# Reading a minibinder's interface with a HigA antidote protein

The starting design is a 94-residue helical minibinder that lays its fourth helix across its target, a HigA-family addiction module antidote protein from Alphaproteobacteria.

Target sequence: MPMKSPAHPGRLINSSLAELDLSVAQAAESLGVSRAQLHRVIAGDSALSPEMALRLEVVIGSTADHWLRIQAAYDTAQVRARAGEITRGLKRAVSRPQSQQRSA

Starting binder: MRSELSEEEVRQLDRALEVIERALLSGASVFEVLREGIRYVPELRYILRRFPDDPREARKYFKIEVRGIIFFAEAHGEERYAREFRRVLEIASR

On that helix, Y61 and I64 rest against the target's L20 and I60, while K63 and R67 form salt bridges with target E19. E65 hydrogen-bonds to target S62, F72 leans on target R69, and F71 nestles among the target's A7, H8, P9, R11, L12 and I70. From helix 3, E43 meets target H66 and Y46 meets target G61 and S62. From helix 1, E9 pairs with target R69.

All structures here are computer-generated, and the binding effects are predicted from them, not measured. Each variant is built on and compared with the template, the best design so far. Residues belong to the binder unless marked as the target's.

## Helix 4 and the N-terminus

If G68A+H76Y were built, would it be expected to bind better than the starting design? Most likely yes, and it becomes the template. On helix 4, A68 adds a light touch on target I70, and Y76 settles against target A73, which histidine only grazed. Alanine also favors helices more than glycine does, though either change could explain the gain.

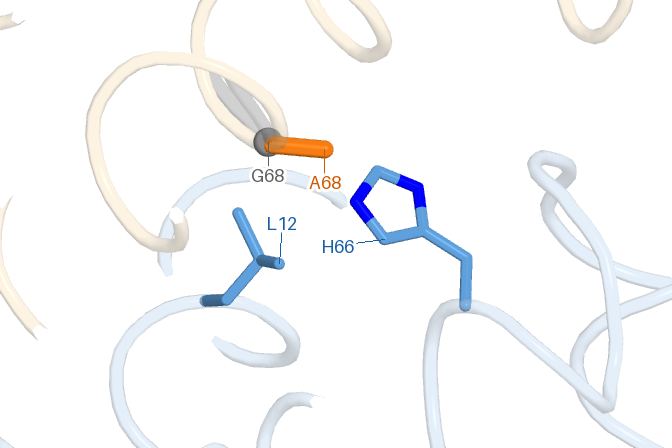
G68A beside target L12 and H66, with the old side chain in gray, the new one in orange and target residues in blue. Here and below, any dashes link polar atoms that lie close in one sampled model; the text follows the consensus of the predictions, so the two can differ.

Which way does predicted binding move with Y61L+E65Q? Sharply downward. Leucine gives up the tyrosine's packing against target L20. Q65 hydrogen-bonds to target S62 and H66 but loses the bond to that serine's backbone, so both changes may cost something.

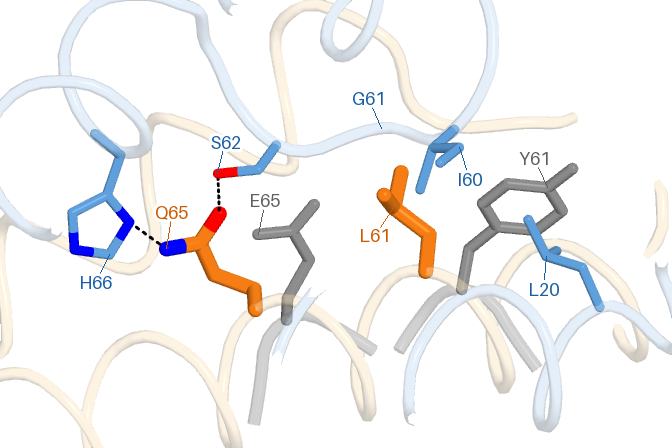
Y61L and E65Q with target L20, I60, G61, S62 and H66.

Is M1Q+Q12N predicted to be the better binder? Yes, and both changes carry forward. Residue 1, previously free of the target, gains a backbone hydrogen bond to target R80. Position 12 in helix 1 makes no lasting contact either way, so the contacts offer only a thin explanation.

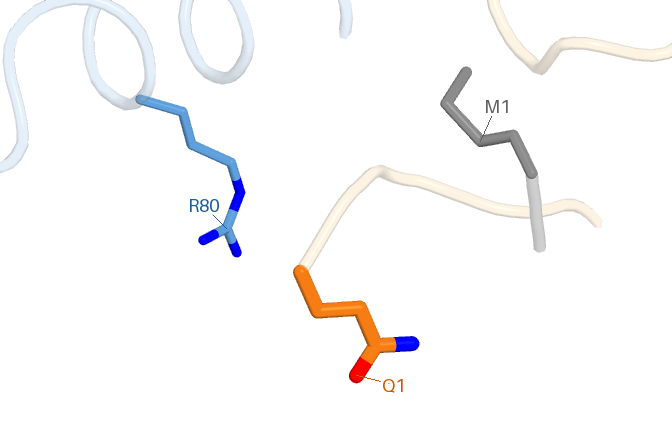
M1Q near target R80, with the old binder laid onto the new pose.

## Helix 3 and the aromatic side chains of helix 4

Is Y46M+A75L expected to bind more strongly or more weakly? Much more weakly. Leucine presses against target P6 and A73, which alanine only skimmed, but methionine loses the tyrosine's contact with target G61, and F71 leaves target R11. Closer packing at one spot need not improve the whole interface.

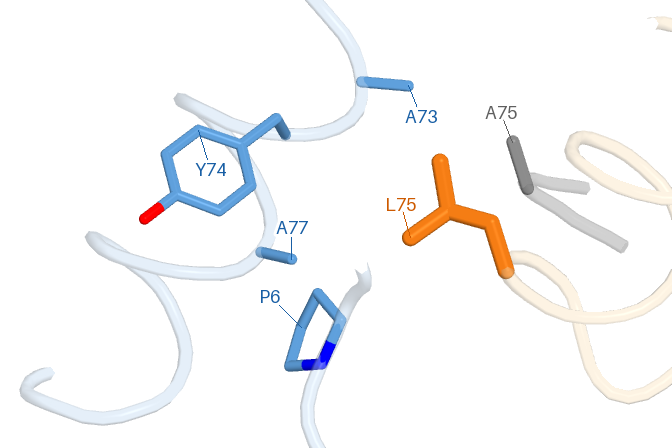
A75L among target P6, A73, Y74 and A77.

Is the prediction for Q1M+Y61A better, worse or a tie? Worse. The N-terminal bond to target R80 goes, alanine cannot reach target L20 as tyrosine did, and E9 loses its salt bridge.

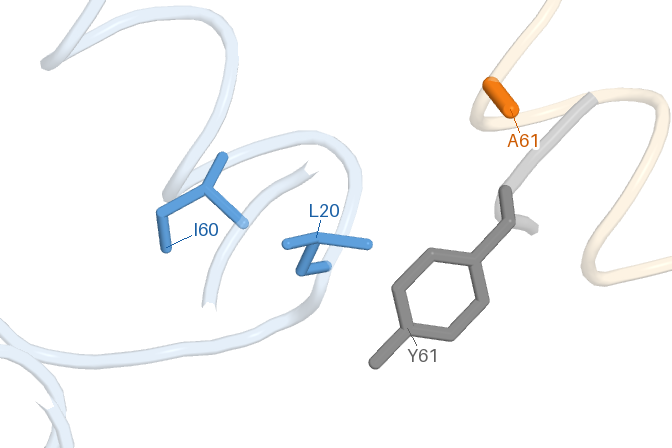
Y61A near target L20 and I60.

Would K60E+F71T beat the template? Probably not: it is predicted to fall far short. No reliable pose emerges, so the new contacts are unknown. Threonine may be too small and polar for the phenylalanine's pocket, and E60 would put a negative charge near target E19.

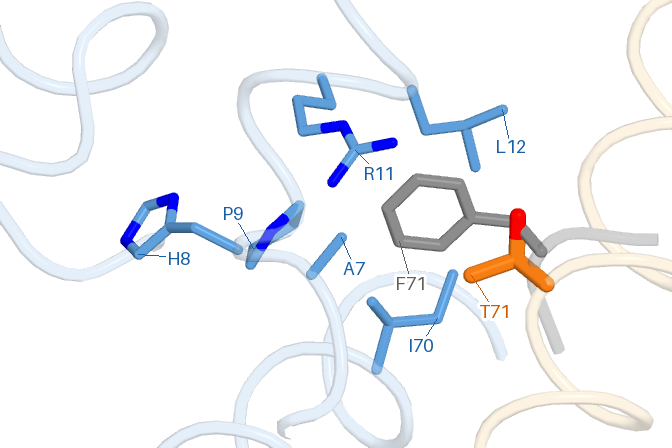
F71T with target A7, H8, P9, R11, L12 and I70.

In which direction does Y61K+R67K take computed binding? Steeply down. K67 keeps the salt bridge to target E19 and adds a hydrogen bond to target S15. K61 trades packing on target L20 for a bond to the backbone of target I60. The new polar contacts apparently cannot make up for packing lost here and at Y46 and E65.

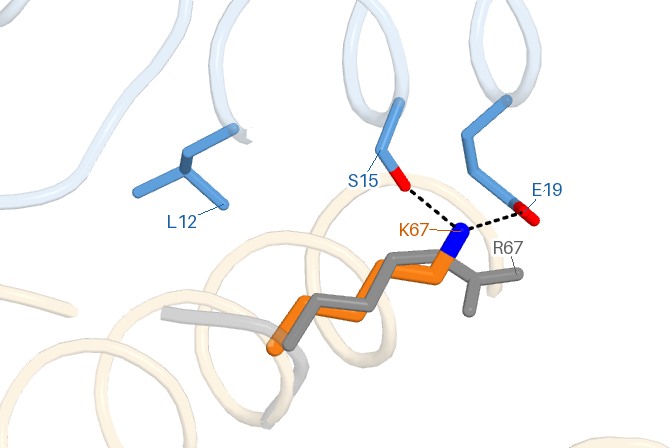
R67K beside target L12, S15 and E19.

## The polar rim and the pocket around position 71

Is Q1R+E9T predicted to come out as the better binder? No, it is predicted to be worse. Neither new residue holds on to the target, so the links to target R80 and R69 disappear. E43 picks up the salt bridge to target R69, but F71 loses part of its pocket packing.

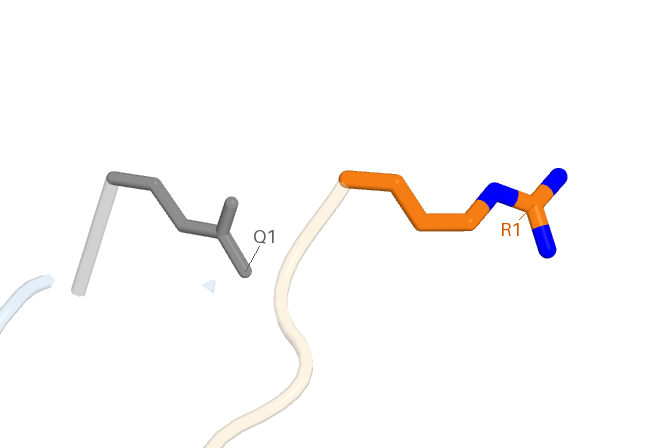
Q1R, with the old binder laid onto the new pose and no target residue near enough to draw.

Is E43G+F71M modelled as a stronger binder or a weaker one? A weaker one. Glycine gives up the glutamate's packing and hydrogen bond with target H66, and may loosen helix 3. Methionine stays in the pocket but loses target H8 and R11. This variant alone cannot divide the blame.

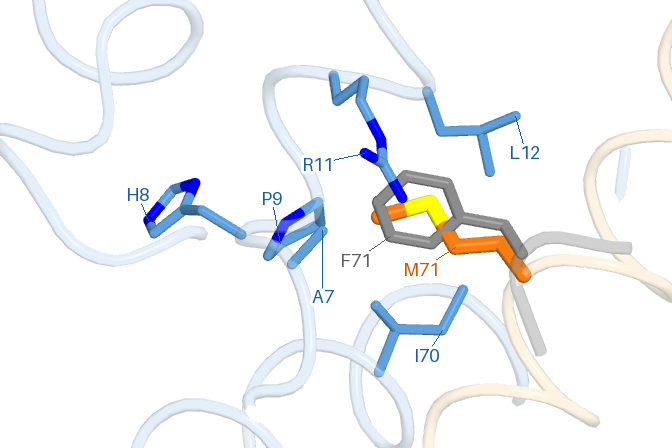
F71M among target A7, H8, P9, R11, L12 and I70.

Better, worse or level: where does K60A+F71W land? Far worse, by prediction. Position 60 only brushes the target before and after. Tryptophan reaches target P6, A73 and Y74 but leaves target H8, P9 and R11, while the binder's Y76 loses its packing. The larger ring may not sit well where phenylalanine does.

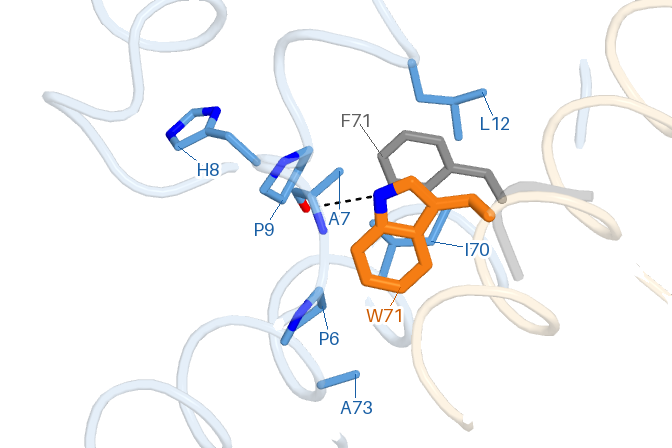
F71W with target P6, A7, H8, P9, L12, I70 and A73.

## The flanks and middle of helix 4

If Y46L+Y76Q were made, would it be expected to outbind the template? Probably not; it is predicted to trail badly. The tyrosines met target G61 on one flank and target R69 and A73 on the other, and neither replacement keeps a stable contact.

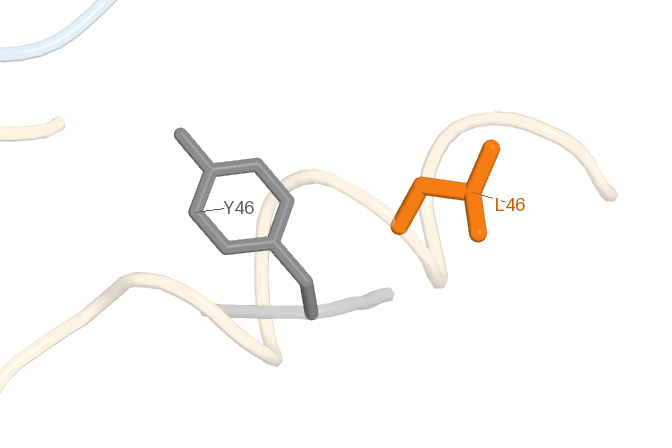
Y46L, with the old binder overlaid on the new pose and no target residue close enough to show.

What happens to predicted binding with Q1Y+I64Y? It drops a long way. The variant has no dependable pose to inspect. I64 fitted against target S16, E19 and L20, and a plausible reading is that tyrosine is too bulky there, though the N-terminal change may contribute.

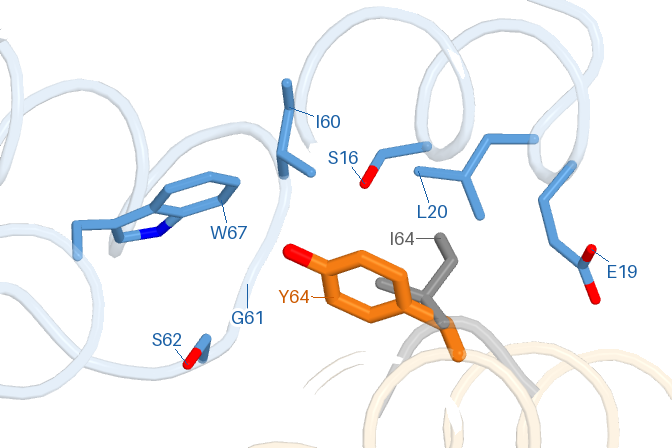
I64Y with target residues including S16, E19, L20 and I60.

Is Y46R+F72L predicted to improve on the template? Yes, and it takes over as the template. Leucine keeps the phenylalanine's contacts with target R69 and I70 and adds target H66, while R46 leaves target G61 and only grazes target D65. The pose shifts: R50 gains a salt bridge to target E57 and K60 packs against target E19, as Q1 and E9 lose their links. The benefit may come from this reseating as a whole.

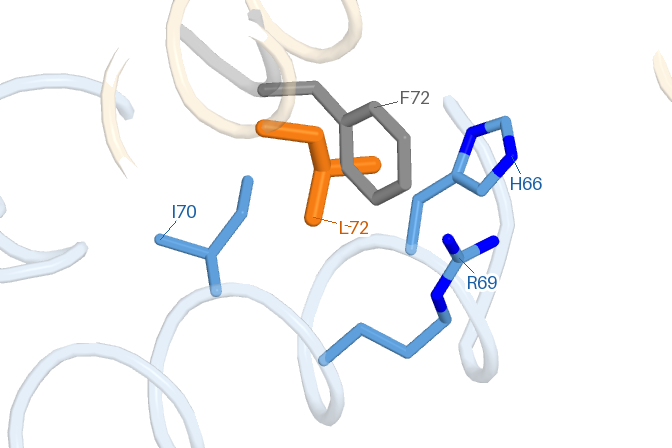
F72L against target H66, R69 and I70.

## The hydrophobic face of helix 4

Is Q1M+F71M expected to bind more strongly or more weakly? Neither: it is about equal, so the template stays. Position 1 now lacks a lasting contact with either side chain. M71 loses target R11 but retains target A7, L12 and I70, which suggests these hydrophobic contacts are the ones that matter.

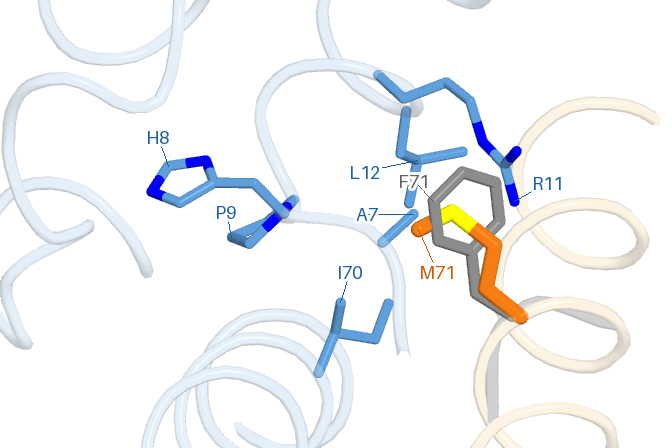
F71M beside target A7, H8, P9, R11, L12 and I70.

Does Y61F+I64V win, lose or tie? It is a predicted tie, and is not kept. F61 covers target L20 and I60 just as tyrosine did, so the hydroxyl looks dispensable. Valine preserves the isoleucine's contacts and also meets target I60 and G61.

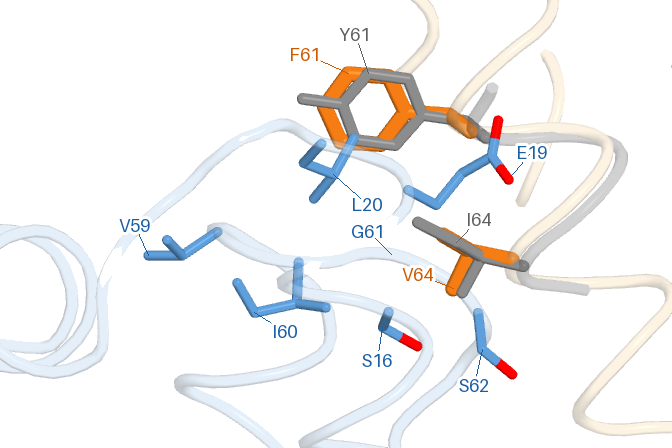
Y61F and I64V with target residues including S16, E19, L20, I60 and G61.

If A68T+F71D were built, would it be expected to bind better than the template? Probably not; it is computed to be far weaker. Threonine turns the alanine's light contacts into closer packing and a hydrogen bond to target S62. Aspartate forms a salt bridge with target R11 but abandons the hydrophobic packing, and an ion pair is probably poor compensation.

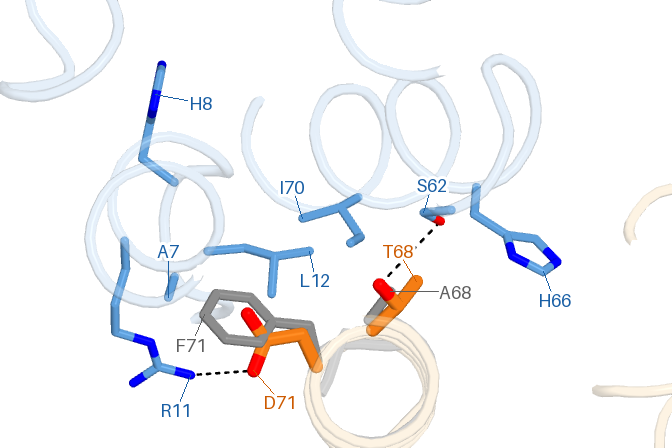
A68T and F71D with target A7, H8, R11, L12, S62, H66 and I70.

Does R46N+F71M move predicted binding up or down? Neither to any clear degree, and the template stands. Methionine again holds target A7, L12 and I70, while asparagine loses the arginine's faint contact. The R50 salt bridge goes and the E9 bridge returns, possibly balancing out.

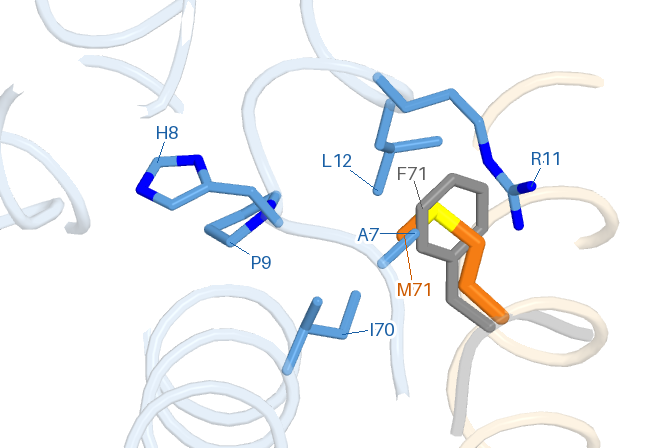
F71M surrounded by target A7, H8, P9, R11, L12 and I70.

## What this target wants

The best design overall is M1Q+Q12N+Y46R+G68A+F72L+H76Y. It is predicted to bind far better than the start, with a confidently modelled interface.

Final binder: QRSELSEEEVRNLDRALEVIERALLSGASVFEVLREGIRYVPELRRILRRFPDDPREARKYFKIEVRAIIFLAEAYGEERYAREFRRVLEIASR

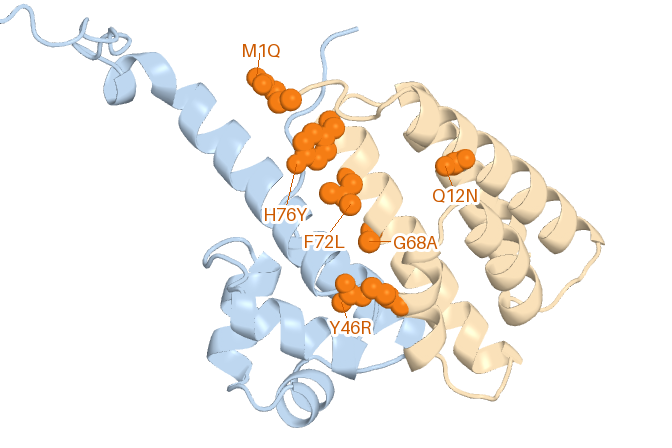
The final complex, with the target in pale blue, the binder in pale orange and side chains that differ from the start as orange spheres.

The predictions favor an interface carried by well-fitted hydrophobic side chains on helix 4. Position 71 suits phenylalanine, or methionine in the final pose, against target A7, L12 and I70. Position 61 suits tyrosine or phenylalanine over target L20, and position 64 suits isoleucine or valine. A68, L72 and Y76 belong to improved designs, though each arrived with a second change.

Polar contacts surround this core: K63 and R67 pair with target E19, E65 bonds to target S62 and H66, and R50 pairs with target E57. The links from Q1, E9 and R50 come and go among good designs and look negotiable.

The predictions disfavor variants with a polar, charged or oversized residue at 71, no aromatic ring at 61, or extra bulk at 64 or 75, although these too come from paired changes. Above all, they discourage trading hydrophobic packing in the core for a new hydrogen bond or salt bridge.